User: The target is a pyridoxamine 5'-phosphate oxidase N-terminal domain-containing protein from Betaproteobacteria.

Target sequence: MDATQNLTLRRLLRSRAVAALGTVEKGEPFVSMVPYILHGAGADFLIHVSGLSAHTRQMLAQPRVSIMVSAAEDAVGDDGAAIQAQALPRVTVQGNATRIDPASRAYAAGKAAYLERFPSAQQMFELPGFSLFAISPRSARFIAGFGKAHSLSQETWAQAVGPA

Starting minibinder: MDEEEEYRELMIDLFRAMFKIFERNGINFNSESDVLEFFDDYIEFYIFDYDDPDYDDRLKEMKEVVIEVYEERKRIRRRRRRRRR

Predicted starting complex, target first:
């Protein structure tokens, strides 16, 4: 991907606060909405989720997940024109969900990063039954616009999205 | 313990923690309806999964459990006042 496409992907990910999370239970697909951040050298997705939620139990039982971030439906192109629905910038990631051990340094760092973006979530970290998950990308499919589709490996994802 | 009992225990633990936080911050409830209104405005938005296909059944159960925990907290507060803790 060139520098313009990297910038488009980074802008998409930084401009959105929620993603569509795909999980599986006994072969049945499930989709839910989750707030997220990107964190670390590998640009993992971090999510903070309740044990009462179906997606939390599903990720614990089976860690293979997908996560999708898309531009708003009313997004406009560089020329100010409406974007056709199938041309909306978006990225779909195949990854593995891992619960982060609350006693670990990784948890402390992830919590601090999450609260920097979502300060109002402070109280949720005080509640029992909430978990911090890292979704580590294996591969991604990025649509920058019409005819602008890119497949990324984990290495290419980290180079495009991770810290400079 | 079966999965439904574990789920119920998690709800109880979570609501107990939430009521302790509210009491620490001076938030008071005068009735069960006040608790349910607060649940709808605050608790549901932060902890419940609208996307869950069992949403209606889980919501009904959560409202029953939050009231159960509210009544438990009232009894504890009455005992503490009587003993002057």
């Amino acid at each position: 991907m060139d520098a313009t496409q990297n910038l488009t992907l980074r802008r998409l990910l930084r401009s959105r606060a929620v993603a569509a999370l795909g999980t599986v239970e006994k072969g049945e697909p499930f989709v839910s909405m989750v707030p997220y951040i990107l964190h670390g050298a590998g640009a993992d997705f971090l999510i903070h989720v309740s044990g009462l939620s179906a997606h939390t139990r599903q990720m614990l039982a089976q860690p293979r997940v997908s996560i999708m971030v898309s531009a708003a439906e009313d997004a406009v192109g560089d020329d100010g024109a409406a974007i056709q629905a199938q041309a909306l910038p978006r990225v779909t990631v195949q990854g593995n969900a891992t619960r982060i051990d609350p006693a670990s340094r990784a948890y402390a760092a992830g919590k601090a990063a999450y609260l920097e973006r979502f300060p109002s979530a402070q109280q949720m970290f005080e509640l029992p039954g909430f978990s911090l998950f890292a979704i580590s990308p294996r591969s991604a499919r990025f649509i920058a616009g019409f005819g602008k589709a890119h497949s990324l490996s984990q290495e290419t994802w980290a180079q495009a999205v991770g810290p400079a | 313990m079966d999965e439904e009992e574990e789920y119920r225990e998690l709800m109880i633990d979570l609501f107990r923690a939430m009521f302790k936080i509210f009491e620490r911050n001076g938030i008071n409830f005068n009735s069960e309806s006040d608790v349910l209104e607060f649940f709808d405005d605050y608790i549901e938005f932060y902890i419940f999964d609208y996307d869950d296909p069992d949403y209606d059944d889980r919501l009904k159960e959560m409202k029953e459990v939050v009231i159960e925990v509210y009544e438990e907290r009232k009894r504890i507060r009455r005992r503490r006042r009587r003993r002057r803790r």

Reply: Every structure and binding outcome here comes from a prediction of the interface, not a measurement.

User: What does L14F+I47L+D52I do to the binder?

Reply: Computed binding goes down, so the starting design remains the parent. Its Leu14, on helix 1, rests against target Phe130, while Ile47 and Asp52 only graze the target. Phenylalanine might crowd that site, but the mutant cannot be placed reliably, leaving the cause open.

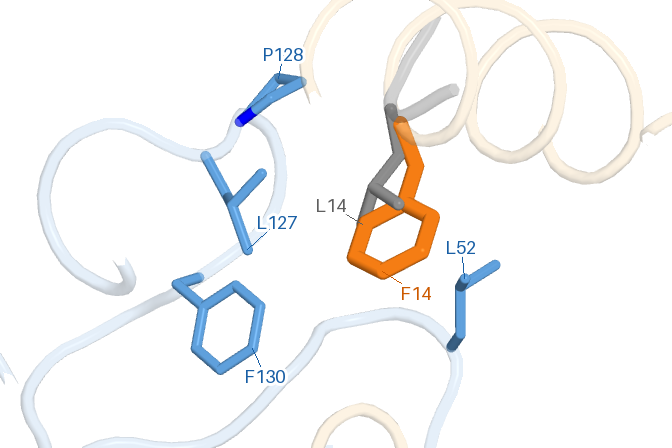
L14F, with the old side chain gray, the new one orange, and target Leu52, Leu127, Pro128 and Phe130 blue. These views use one predicted model apiece and draw its polar contacts as dashes; the discussion ignores those that don't recur across predictions.

User: And L14I+D49A?

Reply: This is expected to help and becomes the parent. Ile14 trades target Phe130 for Leu52 and Pro128, while loop residue 49 loses most of its contact with target Ser53. A better hydrophobic fit or the removal of a charge could be responsible.

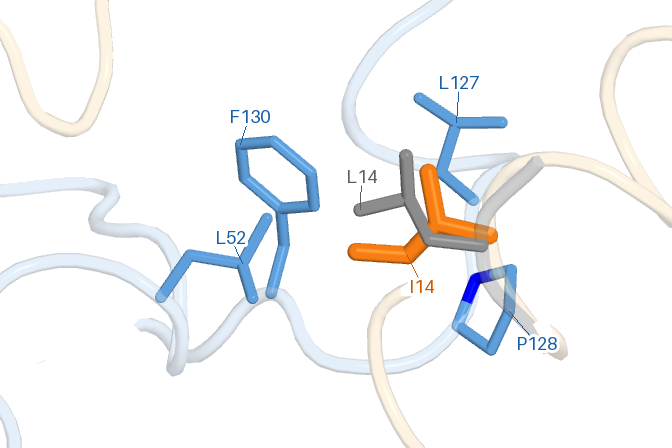
L14I among target Leu52, Leu127, Pro128 and Phe130.

User: What about M11A?

Reply: Computed binding holds steady, and the parent stays. Alanine still reaches target Leu52 from helix 1, suggesting that methionine's length is unnecessary. Binder Tyr7 loses its hydrogen bond to that leucine's backbone without evident net cost.

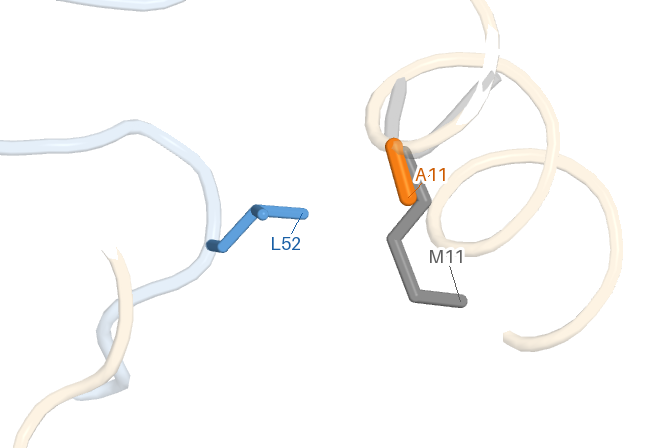
M11A beside target Leu52.

User: How does A17R+F45Y fare?

Reply: Predicted binding is about the same, so neither mutation is kept. Residue 17 still meets target Pro128. On helix 2, Tyr45 hydrogen-bonds to target Gln123 and touches Met124 and Leu127, where phenylalanine had no steady partner. However, the binder shifts, its Tyr46 leaves Met124 and its Glu3 nears the like-charged target Glu25, perhaps cancelling the gains.

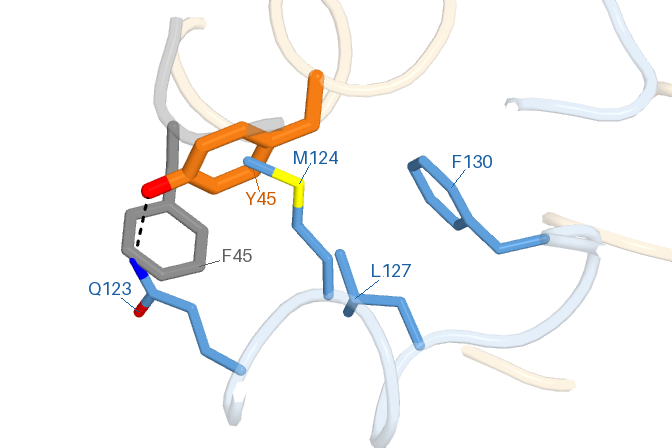
F45Y near target Gln123, Met124, Leu127 and Phe130, with the old binder overlaid on the new pose.

User: What happens with F48Q?

Reply: Computed binding goes up, and Gln48 is carried forward. This loop residue moves from target Leu52 to Phe130. Elsewhere, binder Asp13 and Phe45 pick up target Pro128 and Met124 respectively, and binder Tyr46 hydrogen-bonds to target Gln123. The slimmer, polar side chain may let both helices settle more closely.

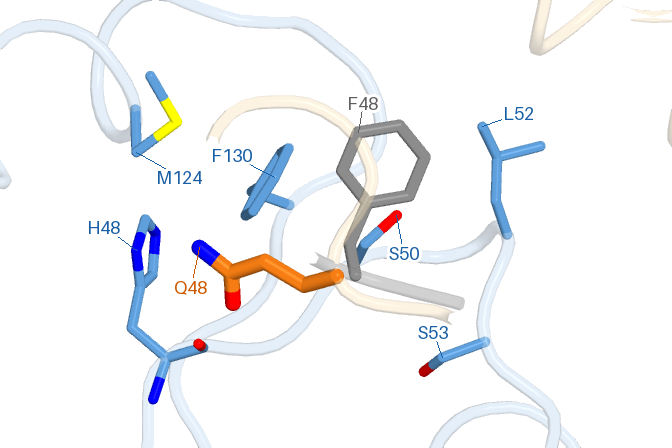
F48Q with target residues including Ser50, Leu52 and Phe130.

User: And D13M+Q48I?

Reply: Little change is predicted, so the parent stands. Met13 touches target Pro128 as aspartate does, and Ile48 turns from target Phe130 to Leu52. Binder Ile47 takes over Phe130 and Ala49 gains a backbone hydrogen bond, possibly offsetting contacts lost by Phe45 and Tyr46.

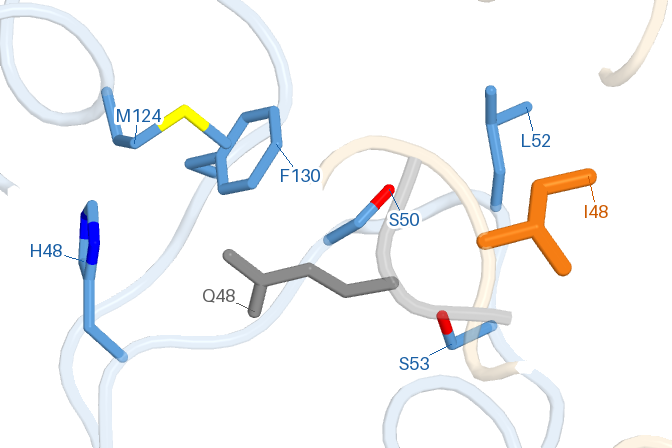
Q48I with target residues including Leu52, Ser53 and Phe130.

User: What does I14L+I47S+Q48S do?

Reply: It is expected to hurt badly and is dropped. Leu14 keeps target Leu52 but loses Pro128. Ser47, at the end of helix 2, gives up both Leu52 and a backbone hydrogen bond to target Ser50. The salt bridge from binder Arg24 to target Glu126 also disappears. Ser48 hydrogen-bonds to target Ser53 and His55, but these polar contacts apparently cannot repay the losses.

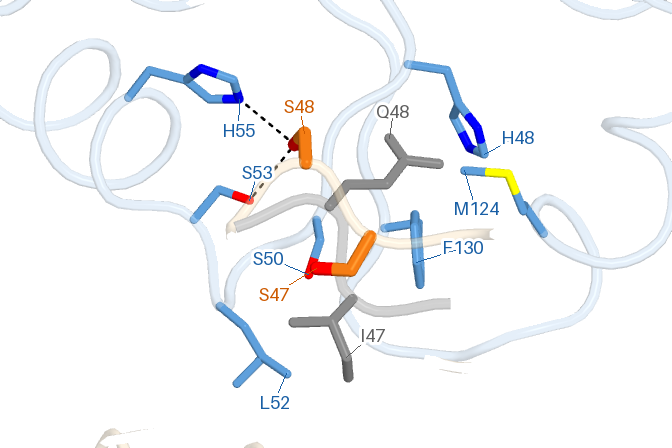
Q48S and I47S with target residues including Ser50, Leu52, Ser53 and His55.

User: How about R24A+D51N?

Reply: Computed binding goes down, leaving the parent in place. Ala24 cannot form the salt bridge to target Glu126. In the binder's loop, Asp51 lies against target Ser32 and hydrogen-bonds to the Met33 backbone, whereas neutral Asn51 only skims that strand. The pose also shifts, and either mutation could be to blame.

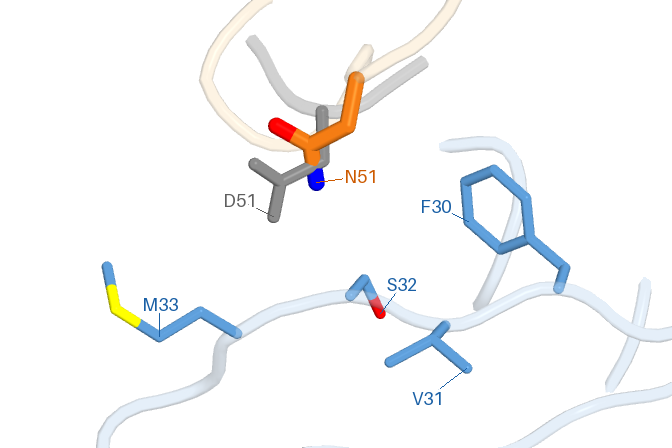
D51N beside target Phe30, Val31, Ser32 and Met33.

User: What about M11A+Y42N?

Reply: The pair is expected to help, and both join the parent. Ala11 has less contact with target Leu52 than methionine does, and position 42 on helix 2 has no steady partner before or after, so the contacts don't explain the gain. M11A alone is neutral, which hints at Asn42, though that comparison uses an earlier parent.

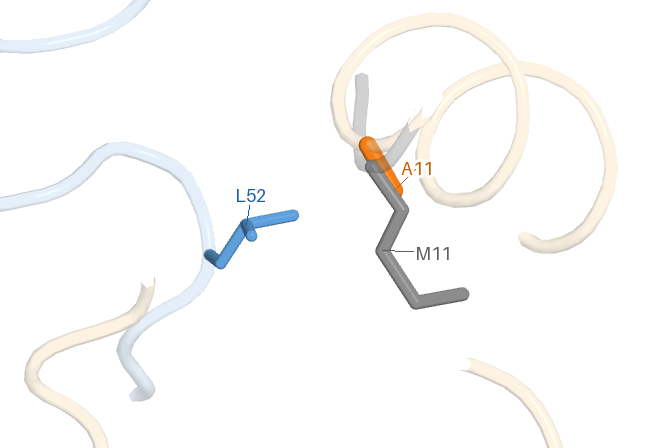
M11A next to target Leu52.

User: And D51L?

Reply: Computed binding goes down sharply, so Asp51 stays. Leucine's side chain cannot hydrogen-bond to the backbone of target Met33 and merely brushes Phe30 and Val31. Binder residues 47 to 49 also lose contacts, suggesting that the carboxylate anchors the whole loop.

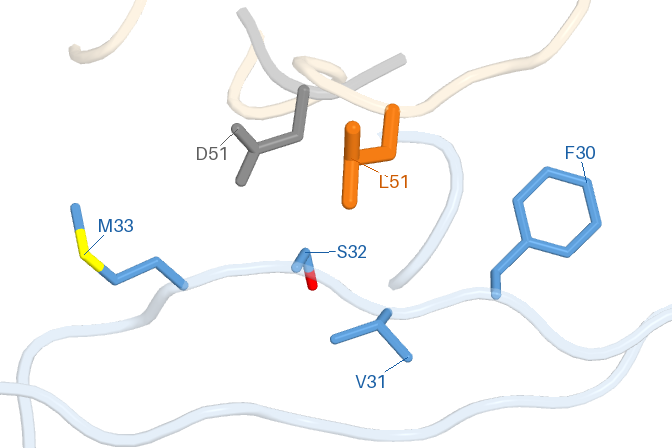
D51L alongside target Phe30, Val31, Ser32 and Met33.

User: What comes of I14A+Y46A?

Reply: This mutant is expected to hurt greatly and is set aside. Ala14 loses target Leu52 and scarcely reaches Pro128. Ala46 forfeits tyrosine's hydrogen bond to target Gln123 and its contacts with Met124 and Leu127. Trimming both side chains probably leaves hydrophobic surface uncovered, though their shares can't be separated.

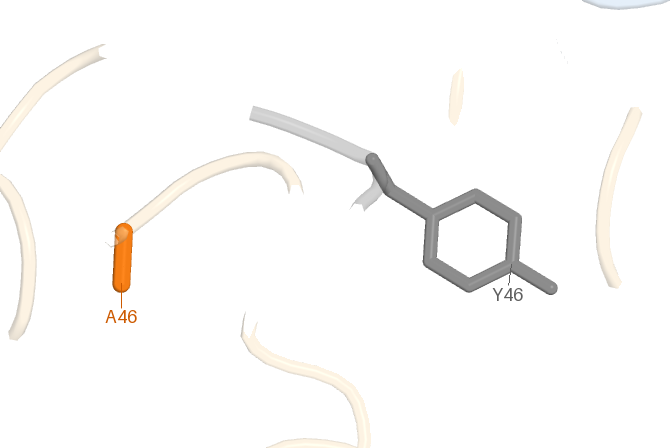
Y46A, with the old binder overlaid on the new pose.

User: How does Y7M+L10G+I21M do?

Reply: Computed binding goes far down, and the parent is retained. Met7 meets target Arg57 instead of Leu52, Gly10 loses leucine's hold on target Gly51 and Leu52, and residue 21, previously marginal, reaches target Pro128 as the binder shifts. Glycine both removes a side chain and may loosen helix 1, making it a plausible but unproven culprit.

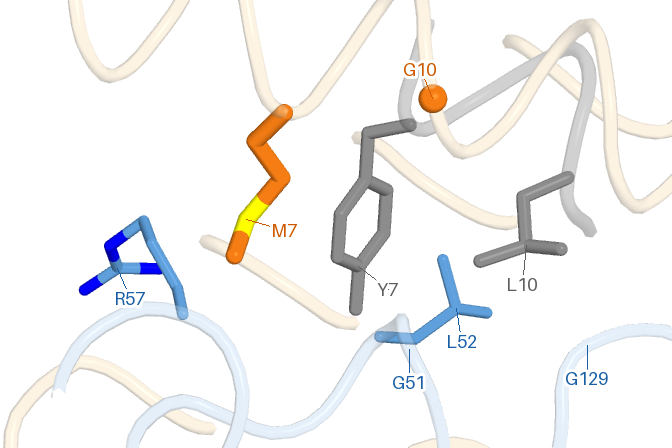
Y7M and L10G near target Gly51, Leu52, Arg57 and Gly129.

User: And M18L+I21L?

Reply: Computed binding goes up, making this the parent. Two glancing contacts on helix 1 become firmer: Leu18 against target Leu127, and Leu21 against target Gln123. Leucine's shape and preference for helices may both contribute. The salt bridge from binder Arg24 is lost, so it appears dispensable here.

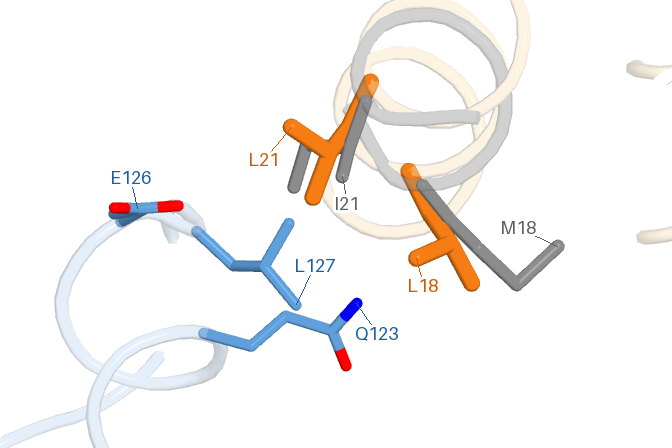
I21L and M18L with target Gln123, Glu126 and Leu127.

User: What about L18I+I47V?

Reply: These are expected to hurt, and neither is kept. Residue 18 still meets target Leu127, and residue 47 retains target Leu52 and its backbone hydrogen bond to Ser50. The contacts offer no explanation, although valine buries less surface and isoleucine suits helices less well than leucine.

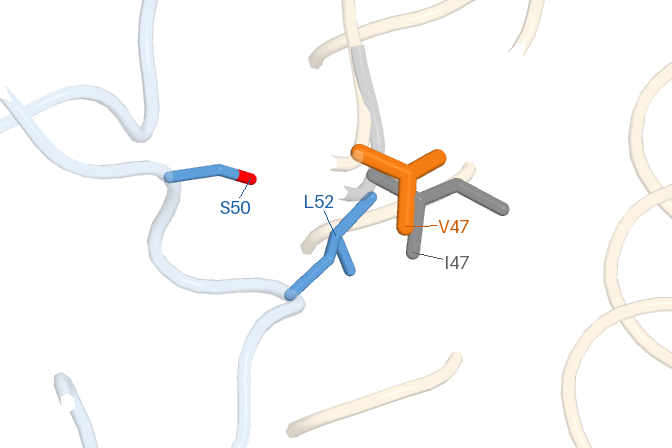
I47V beside target Ser50 and Leu52.

User: What happens with Y7I+F38Y+D51E?

Reply: Computed binding goes up, and all three are adopted. Glu51 preserves the contact with target Ser32 and the hydrogen bond to Met33, while its longer chain adds Phe30. Ile7 gives up target Leu52, hydrogen bond included, for Arg57, which binder Glu3 now also touches. Residue 38 on helix 2 still has no steady partner. Glutamate's reach may matter, but no mutation is isolated.

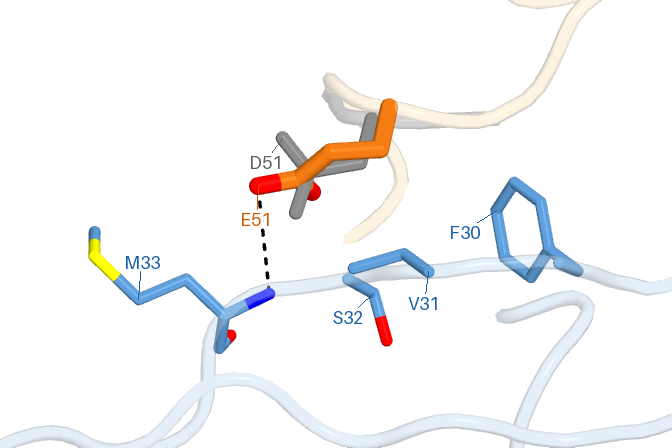
D51E with target Phe30, Val31, Ser32 and Met33.

User: And I47L+M62L?

Reply: It is expected to hurt, so the parent stays. Leu47 touches target Leu52 as isoleucine does, while residue 62 on helix 3 loses its faint contact with it. These small differences don't clearly explain the decline.

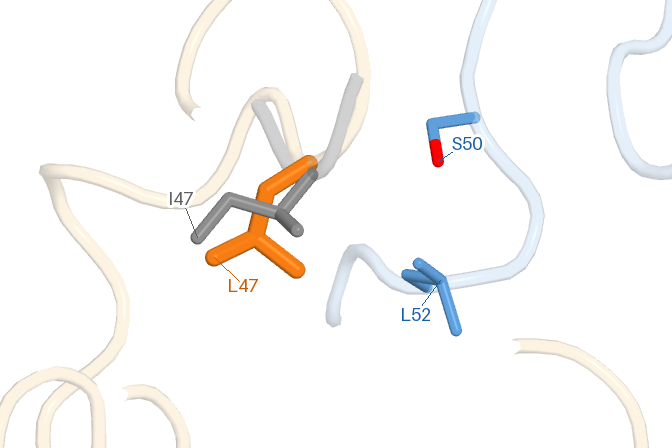
I47L beside target Ser50 and Leu52.

User: Which design is best overall, and what does this target want?

Reply: The parent carrying Y7I+M11A+L14I+M18L+I21L+F38Y+Y42N+F48Q+D49A+D51E leads, with a confidently modelled interface and computed binding far above the start.

Its sequence: MDEEEEIRELAIDIFRALFKLFERNGINFNSESDVLEYFDDNIEFYIQAYEDPDYDDRLKEMKEVVIEVYEERKRIRRRRRRRRR

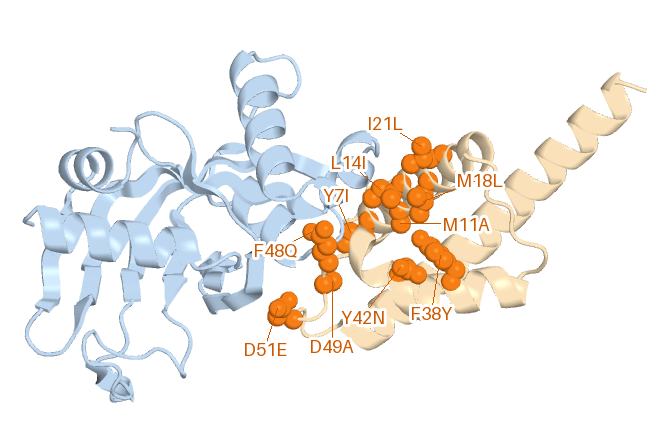
The final complex, target pale blue and binder pale orange, with side chains that differ from the start as orange spheres.

The predictions favor aliphatic side chains around target Leu52 and the stretch from Gln123 to Gly129, supplied by binder Leu10, Ile14, Leu18, Leu21 and Ile47, with alanine sufficient at 11. At binder position 46 they favor tyrosine, which covers target Met124 and Leu127 while hydrogen-bonding to Gln123. In the loop they favor glutamine at 48, which ends up hydrogen-bonded to target Ser50, and a carboxylate at 51 to engage the backbone of target Met33.

They argue most directly against leucine at 51. Combined mutations also caution against glycine at 10, alanine at both 14 and 46, and replacing Ile47, since every mutant that changes it lowers computed binding. Extra hydrogen bonds bring no predicted gain in the mutants that sacrifice existing hydrophobic contacts at Ile47 or reshuffle the pose around Tyr45.